A tyrosine lies at the centre of the binding site on the target, a four-helix bundle protein from the Patescibacteria group. Other aromatic side chains, lysines and glutamates surround it on a largely helical surface, which a 71-residue minibinder covers with three helices and a loop.

Target sequence: MRDIIVIKADKFAHEVYRVSRLFPKEEIYGLTSQLRRSVLSVVLNVIEGFARNRNLEYLHFLEIAYGSLKESKYLLHFCYKEDILTKKDYTVLISIAEEIGKMIWDRMKRIKNIK

Starting binder sequence: RRRSDEDEEIDRAFARDFFGDPFGYFSPDEQRRHFRRLYQRHFRGTRYGRHFRRFYRRYIGDERFLRWLDE

Modelled complex:
């Protein structure tokens, strides 16, 4: 796991798992499950893309990862609005997600060879 | 309530990042298709879908786009 995007996404997923342990029990099959699935999807799709030798395949998986990251951002904001996440935890997590988003976006730009 | 001013700035910052493409790497059509896939895959038919549509309406205000999401 030497790719910086994978490293950052992996840390992000672990942090989401740690914080979501404190989510209300009624959300085990709702917000907790959906948020955790979305952050794992980011990691797994970046890994899958990184393993590809063809640029179009790599780009495809990065686009999936970017979409999963947007899902994570939305769910984090939803949790904040529902007082499930504190303002402090939300602010930290969303900042990390935004950083990962910029990294994925830069990687996709480089692959597309678009200036 | 004073809390709402800070919360509103947080909401605006989220909306700018989530619905925008601040760096211009995706065409408007690509952005719209991406949001539709995200909506249909994860939010349509869920309790989160009403929140998503209400939030989008408040900060973007494009009702034709909202109807298109369900098509």
């Amino acid at each position: 796991m030497r790719d910086i995007i994978v490293i950052k996404a992996d840390k992000f997923a672990h942090e989401v798992y740690r914080v979501s342990r404190l989510f209300p029990k009624e959300e085990i099959y709702g917000l907790t499950s959906q948020l955790r699935r979305s952050v794992l999807s980011v990691v797994l799709n970046v890994i899958e893309g990184f393993a590809r030798n063809r640029n179009l395949e790599y780009l495809h998986f990065l686009e999936i990862a970017y979409g999963s990251l947007k899902e994570s951002k939305y769910l984090l904001h939803f949790c904040y609005k529902e007082d499930i996440l504190t303002k402090k935890d939300y602010t930290v997590l969303i900042s990390i997600a935004e950083e990962i988003g910029k990294m994925i976006w830069d990687r996709m730009k480089r692959i597309k060879n678009i200036k | 309530r004073r809390r709402s001013d800070e919360d509103e700035e947080i909401d605006r910052a989220f909306a700018r990042d989530f619905f925008g493409d601040p760096f211009g790497y995706f065409s408007p059509d690509e952005q719209r298709r991406h949001f539709r896939r995200l909506y249909q895959r994860h939010f349509r038919g869920t309790r989160y879908g009403r929140h998503f549509r209400r939030f989008y309406r408040r900060y973007i205000g494009d009702e034709r786009f909202l109807r298109w999401l369900d098509e």

All structures and outcomes described here are computed predictions, untested by experiment. Each variant is built on and compared with the reference, the best design up to that point. Replaced residues always belong to the binder, and their contact partners to the target.

The first variant combines Phe14Tyr and Arg47Thr. In helix 1, Phe14 rests against the target's Lys73, His77 and central Tyr74, while Arg47 in helix 3 forms a salt bridge with Glu27. The result is a predicted loss of affinity. No reliable binding geometry emerges, so the cost could lie in burying a hydroxyl, removing a charge pair, or both.

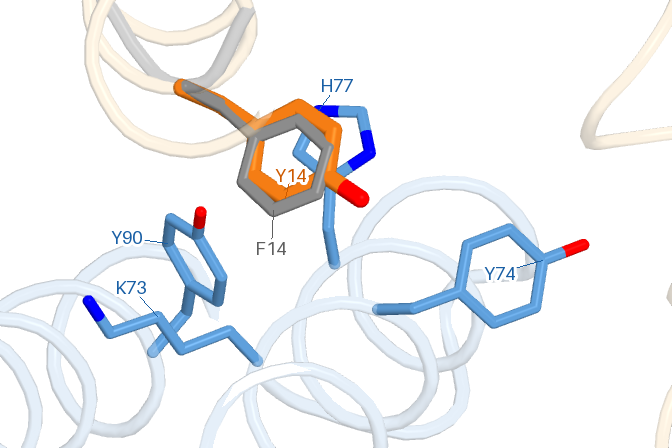
Phe14Tyr, with the old side chain in gray, the new in orange, and target residues Lys73, Tyr74, His77 and Tyr90 in blue. These views use one predicted model apiece and draw its polar contacts as dashes; the description keeps to bonds found in a majority of the models.

Pro28Arg and His42Asn both fall in helix 2, where Pro28 has no lasting partner and His42 lies against Glu71 and hydrogen-bonds to it. Following these replacements, predicted binding is essentially unaltered. Arg28 also finds no partner, and Asn42 keeps the hydrogen bond, suggesting that a smaller polar group can stand in for the ring.

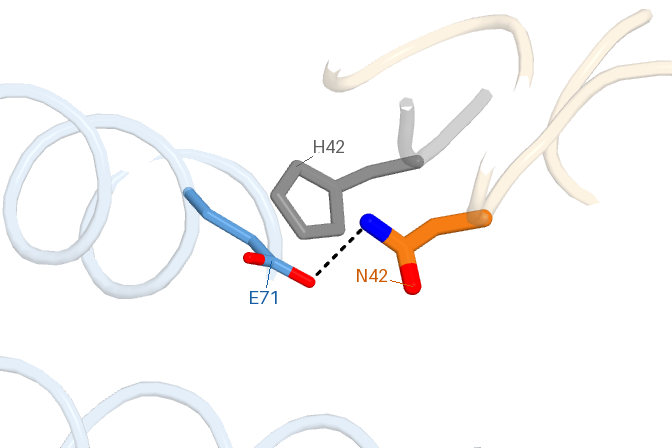
His42Asn beside the target's Glu71.

Asp11Leu and Phe14Ala alter neighbouring turns of helix 1. Asp11 hydrogen-bonds to His77 and forms a salt bridge with Lys81, next to the patch covered by the binder's Phe14. All told, this variant is predicted to bind far more weakly, and it cannot be placed on the target with confidence. Losing a polar anchor and an aromatic surface together probably leaves the helix poorly held.

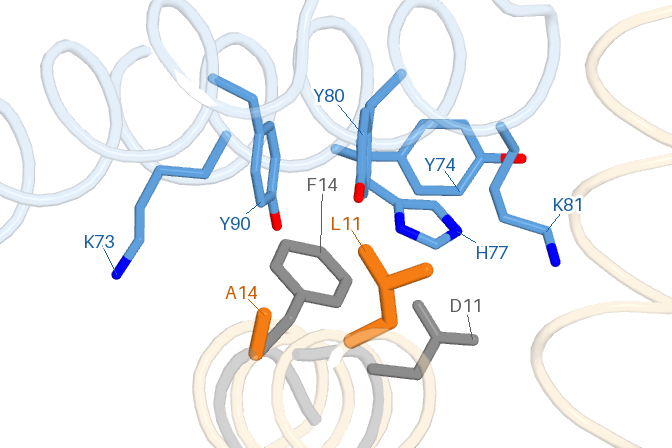
Asp11Leu and Phe14Ala opposite target residues including Tyr74, His77 and Lys81.

His42Asn, at the contact with Glu71, is next paired with Phe52Trp in helix 3, where Phe52 meets Tyr74 through packing and a backbone hydrogen bond. Predicted affinity is roughly at parity. Asn42 now lies against Gly67, and Trp52 touches Tyr74 without the hydrogen bond, so neither original bond appears indispensable.

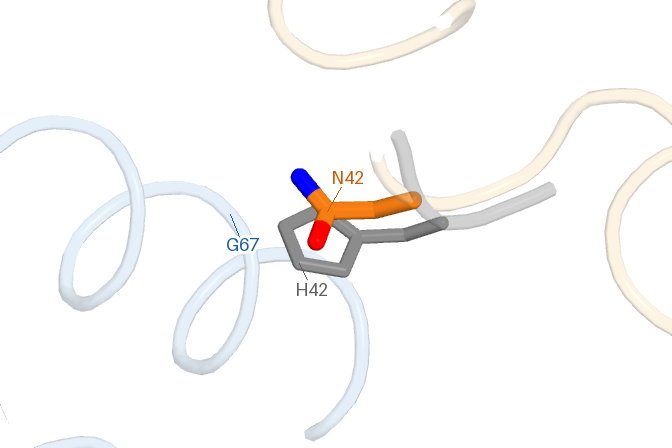
His42Asn near the target's Gly67, with the old binder superimposed on the new pose.

Asp17Asn neutralises a helix 1 residue that pairs with Lys73 but sits near the like-charged Glu98, and Tyr25Phe alters a loop residue lying on Trp105 and Lys109. Following both, modelled binding is about the same. Asn17 hydrogen-bonds to Lys73, and Phe25 retains Trp105. Relief of repulsion may offset the lost salt bridge.

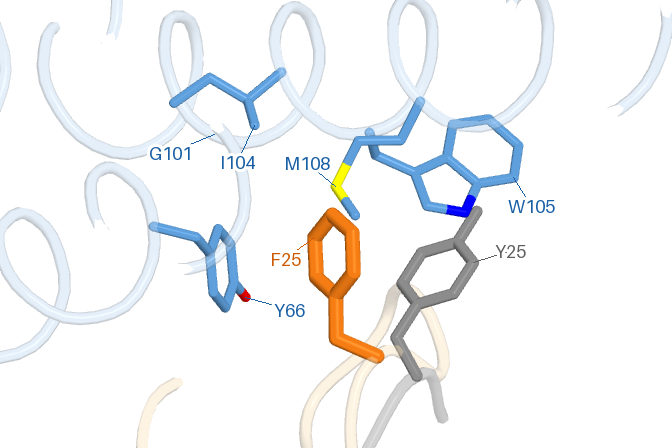
Tyr25Phe near the target's Tyr66, Trp105 and Met108, with the old binder superimposed on the new pose.

Asp7Ala and Phe18Gln return to helix 1. Asp7 bonds to Tyr80 and Lys87, while Phe18 covers Lys70 and Tyr74. Overall, the variant is expected to bind much as the reference does. Ala7 only grazes Tyr80, and Gln18 trades ring packing for a hydrogen bond to the backbone of Lys70. The contacts do not fully explain why these losses are tolerated.

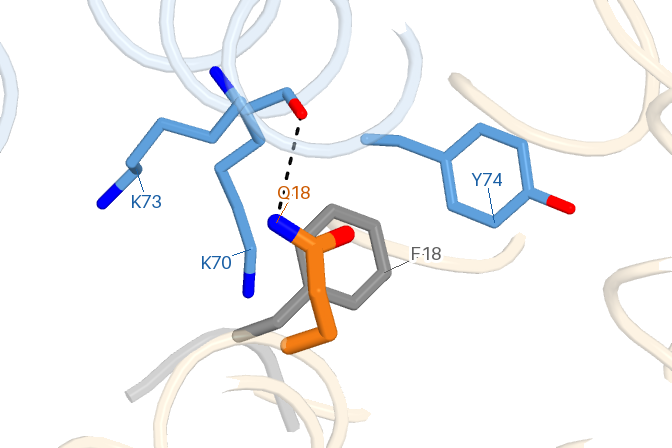
Phe18Gln with target residues Lys70, Lys73 and Tyr74.

His42Ser shortens the side chain facing Glu71, and Tyr48Leu replaces a helix 3 ring lodged among Leu31, Gln34, Tyr74 and Phe78. The variant yields a large predicted gain in affinity and becomes the reference. Ser42 keeps the hydrogen bond, while Leu48 leaves Gln34 and reaches Leu75. Elsewhere, the binder's Arg41 gains a salt bridge to Glu71 and its Phe26 meets Tyr66. A branched aliphatic side chain plausibly fits the hydrophobic pocket better than a phenol, although the serine may share the credit.

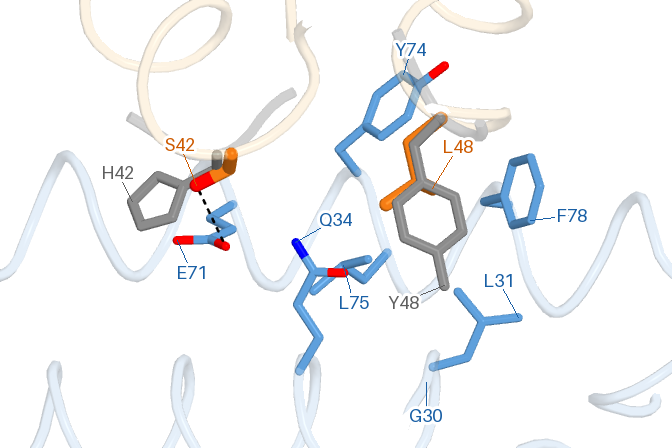
Tyr48Leu and His42Ser among target residues including Leu31, Glu71, Tyr74, Leu75 and Phe78.

Ser42Tyr enlarges the new partner of Glu71, and His51Phe replaces a helix 3 residue that hydrogen-bonds to Tyr74 and leans on both it and Phe78. Following these replacements, predicted binding is reduced. Tyr42 reaches Arg37 and Phe51 reaches Lys81, but their predecessors' hydrogen bonds disappear, as does the salt bridge from the binder's Arg41. The added packing apparently fails to repay those polar interactions.

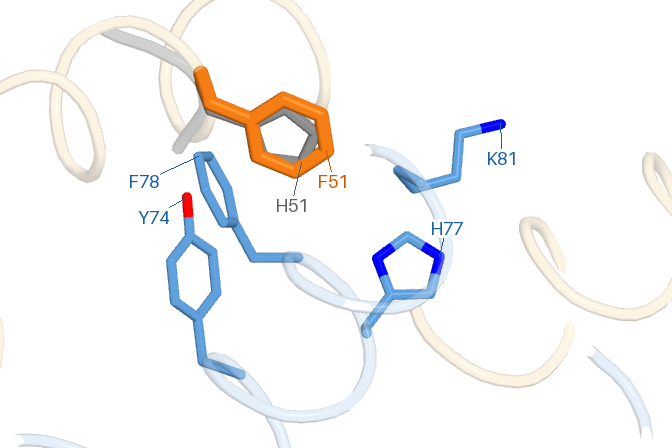
His51Phe with target residues Tyr74, His77, Phe78 and Lys81.

Tyr25Thr and Phe55Leu each remove a ring. In this reference, Tyr25 hydrogen-bonds to Glu63 and spreads over Trp105, Met108, Lys109 and Lys112, while Phe55 in helix 3 touches His77. All told, the variant is modelled to bind about equally well. Thr25 keeps only Trp105, and Leu55 still meets His77, implying that the tyrosine's broad footprint adds little.

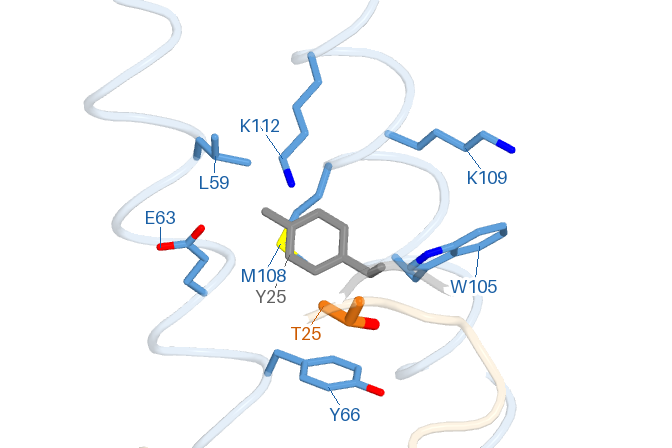
Tyr25Thr beside target residues including Glu63, Trp105, Met108 and Lys112.

Asp7Trp replaces the partner of Tyr80 and Lys87, and Gly24Trp a loop glycine that brushes Trp105. Predicted affinity falls. Trp7 lies on Tyr80 and Lys81, Trp24 makes no persistent contact, and the binder's Phe23 and Tyr25 lose some packing. Since alanine is tolerated at position 7, added bulk or a disturbed loop is a likelier cause than the missing charge.

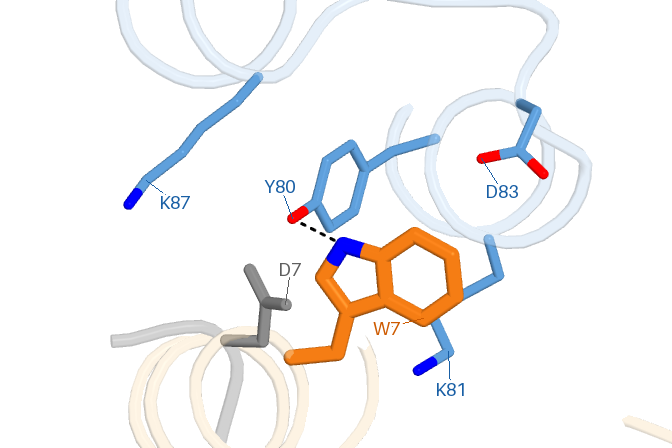
Asp7Trp with target residues Tyr80, Lys81, Asp83 and Lys87.

Phe23Arg changes a loop residue resting on Lys102 and Trp105, and Tyr56Phe a helix 3 residue with no regular partner. Following the pair, computed binding is little changed. Phe56 remains unengaged, and Arg23 stays on Trp105, perhaps because arginine can also lie flat against an indole ring.

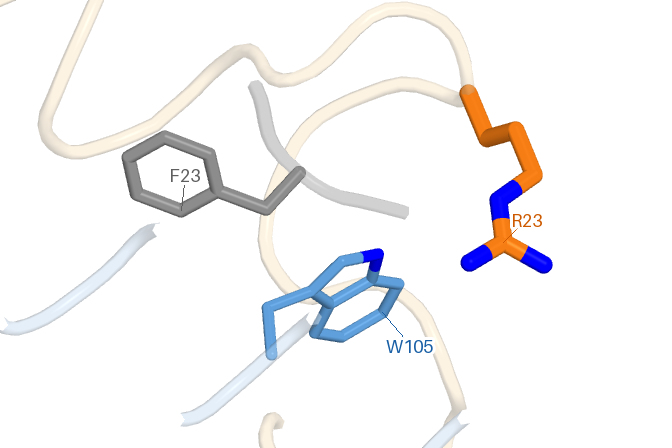
Phe23Arg beside the target's Trp105, with the old binder superimposed on the new pose.

Asp11Gly removes the side chain linking His77 and Lys81, while Phe14Ala removes the ring over Lys73, Tyr74 and His77. Taken together, they are predicted to weaken binding greatly, and no dependable complex is obtained. This echoes the earlier replacement of both residues and points to a joint anchoring role, though glycine may also destabilise the helix.

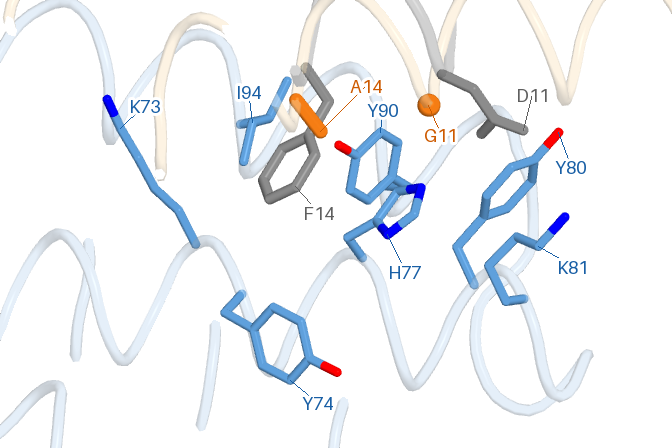
Phe14Ala and Asp11Gly opposite target residues including Lys73, Tyr74, His77 and Lys81.

Asp11Leu and His51Met replace the hydrogen-bonding partners of His77 and Tyr74, respectively. The variant shows a large predicted loss of affinity, and its position on the target is uncertain. The binder's Phe14 is intact here, which strengthens the case for its Asp11, but the methionine may contribute too.

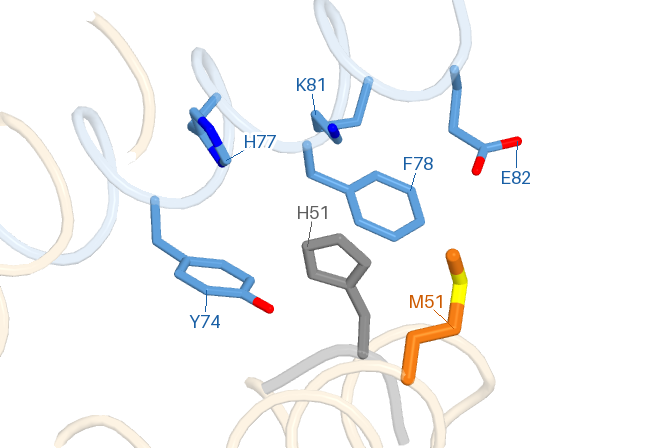
His51Met near the target's Tyr74, His77 and Phe78, with the variant superimposed on the earlier pose.

Arg3Leu removes a charge near the binder's N-terminus that sits close to the similarly charged Lys81. Leu48Phe accompanies it, in the pocket formed by Leu31, Tyr74, Leu75 and Phe78. Following these replacements, modelled binding is reduced. Leu3 scarcely reaches Lys81, and Phe48 extends to Gln34 while exchanging its packing on Tyr74 for a backbone hydrogen bond. A rigid ring probably fits here less well than leucine.

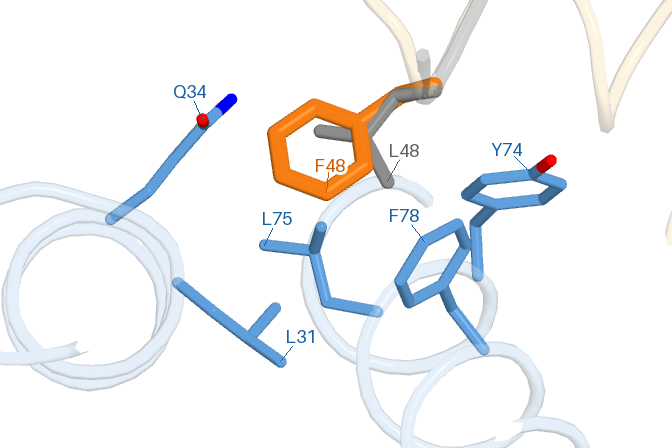
Leu48Phe among target residues Leu31, Gln34, Tyr74, Leu75 and Phe78.

His34Leu and Phe35Leu are adjacent in helix 2. In the reference, His34 has no stable target contact and Phe35 only skims Lys70. All told, this variant is predicted to bind far more strongly, and it becomes the reference. Leu34 settles against Lys70, Leu35 remains marginal, and the binder's Phe43 and Leu48 gain contacts with Glu71 and Tyr74, respectively. Leucine may suit the hydrocarbon stem of the lysine, though such modest changes hint that packing within the binder also matters.

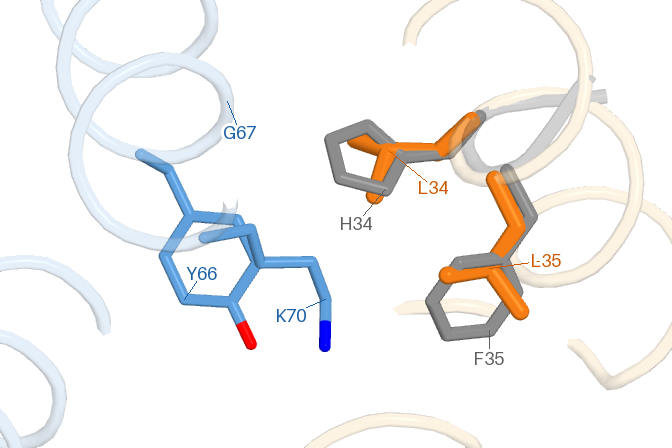
His34Leu and Phe35Leu beside target residues Tyr66, Gly67 and Lys70.

Glu6Asp shortens a helix 1 residue paired with Lys87, and Leu48Phe again replaces the leucine among Leu31, Tyr74, Leu75 and Phe78. The outcome is a predicted loss of affinity. Asp6 preserves the salt bridge, whereas Phe48 once more touches Gln34 and gives up packing against Tyr74. The recurrence makes phenylalanine the probable cause.

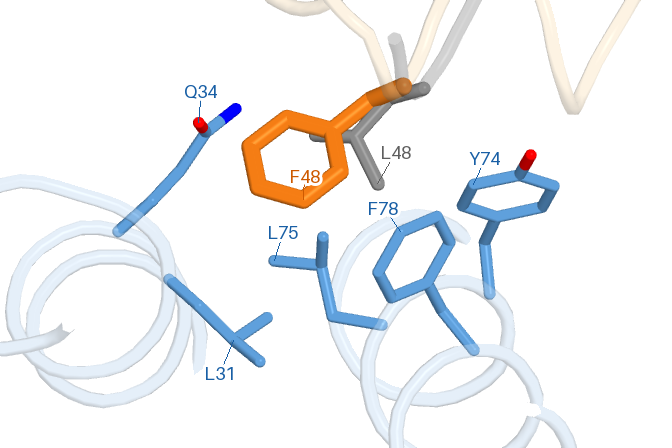
Leu48Phe with the target's Leu31, Gln34, Tyr74, Leu75 and Phe78.

Ser42Arg replaces a serine now hydrogen-bonded to Gln34 and Glu71, and His51Tyr a histidine that bonds to Tyr74 and touches Phe78. Following both, predicted binding is much the same. Arg42 forms a salt bridge with Glu71, and Tyr51 lies on Tyr74 and Phe78 while hydrogen-bonding to His77. The binder's Phe43 loses contact with Glu71, so gains and losses may cancel.

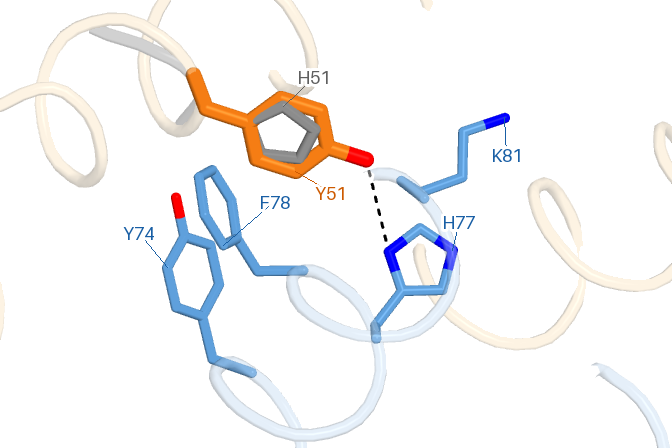
His51Tyr with target residues Tyr74, His77, Phe78 and Lys81.

His51Tyr, at the same contact with Tyr74 and Phe78, is then combined with Phe55Leu, which replaces the ring lying on His77. Overall, the variant is expected to bind more strongly, and both replacements are kept. Tyr51 spans Tyr74, His77, Phe78 and Lys81 and hydrogen-bonds to His77, which Leu55 hardly touches. Neither replacement brings a gain in its other pairing, so the smaller leucine may be making room for the tyrosine.

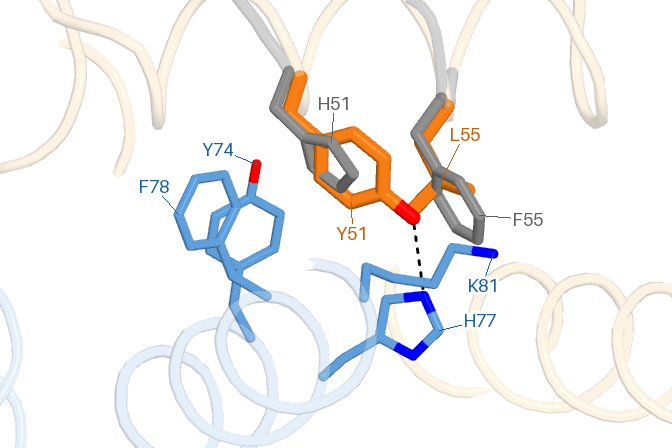
His51Tyr and Phe55Leu with target residues Tyr74, His77, Phe78 and Lys81.

This last variant is the best overall. It carries His34Leu, Phe35Leu, His42Ser, Tyr48Leu, His51Tyr and Phe55Leu, has a confidently modelled interface, and is predicted to bind far better than the starting design.

Final binder sequence: RRRSDEDEEIDRAFARDFFGDPFGYFSPDEQRRLLRRLYQRSFRGTRLGRYFRRLYRRYIGDERFLRWLDE

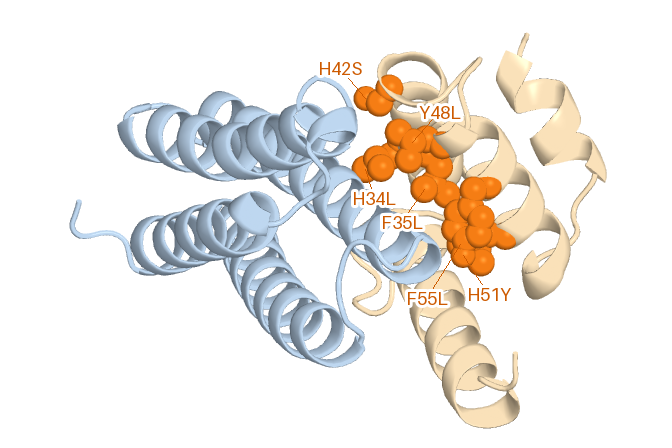
The final complex, with the target in pale blue, the binder in pale orange, and side chains that differ from the start as orange spheres.

The predictions favor a binder that encloses the target's Tyr74 and His77 from helices 1 and 3. In helix 1, this means an aspartate at position 11 for His77 and Lys81, together with a phenylalanine at 14. In helix 3, it means leucine at 48 for the pocket lined by Leu31, Leu75 and Phe78, and tyrosine at 51 paired with leucine at 55. Helix 2 fares best with leucines at 34 and 35 near the target's Lys70 and a polar partner for Glu71, such as serine, at 42. Because replacements come in pairs, these individual assignments remain inferences.

Binder positions 23 and 25, over the target's Trp105, accept quite different side chains. The predictions disfavor an aromatic ring at 48, tryptophans at 7 and 24 together, and tyrosine at 42 combined with phenylalanine at 51. Above all, they disfavor losing the aspartate at 11 along with the ring at 14 or 51.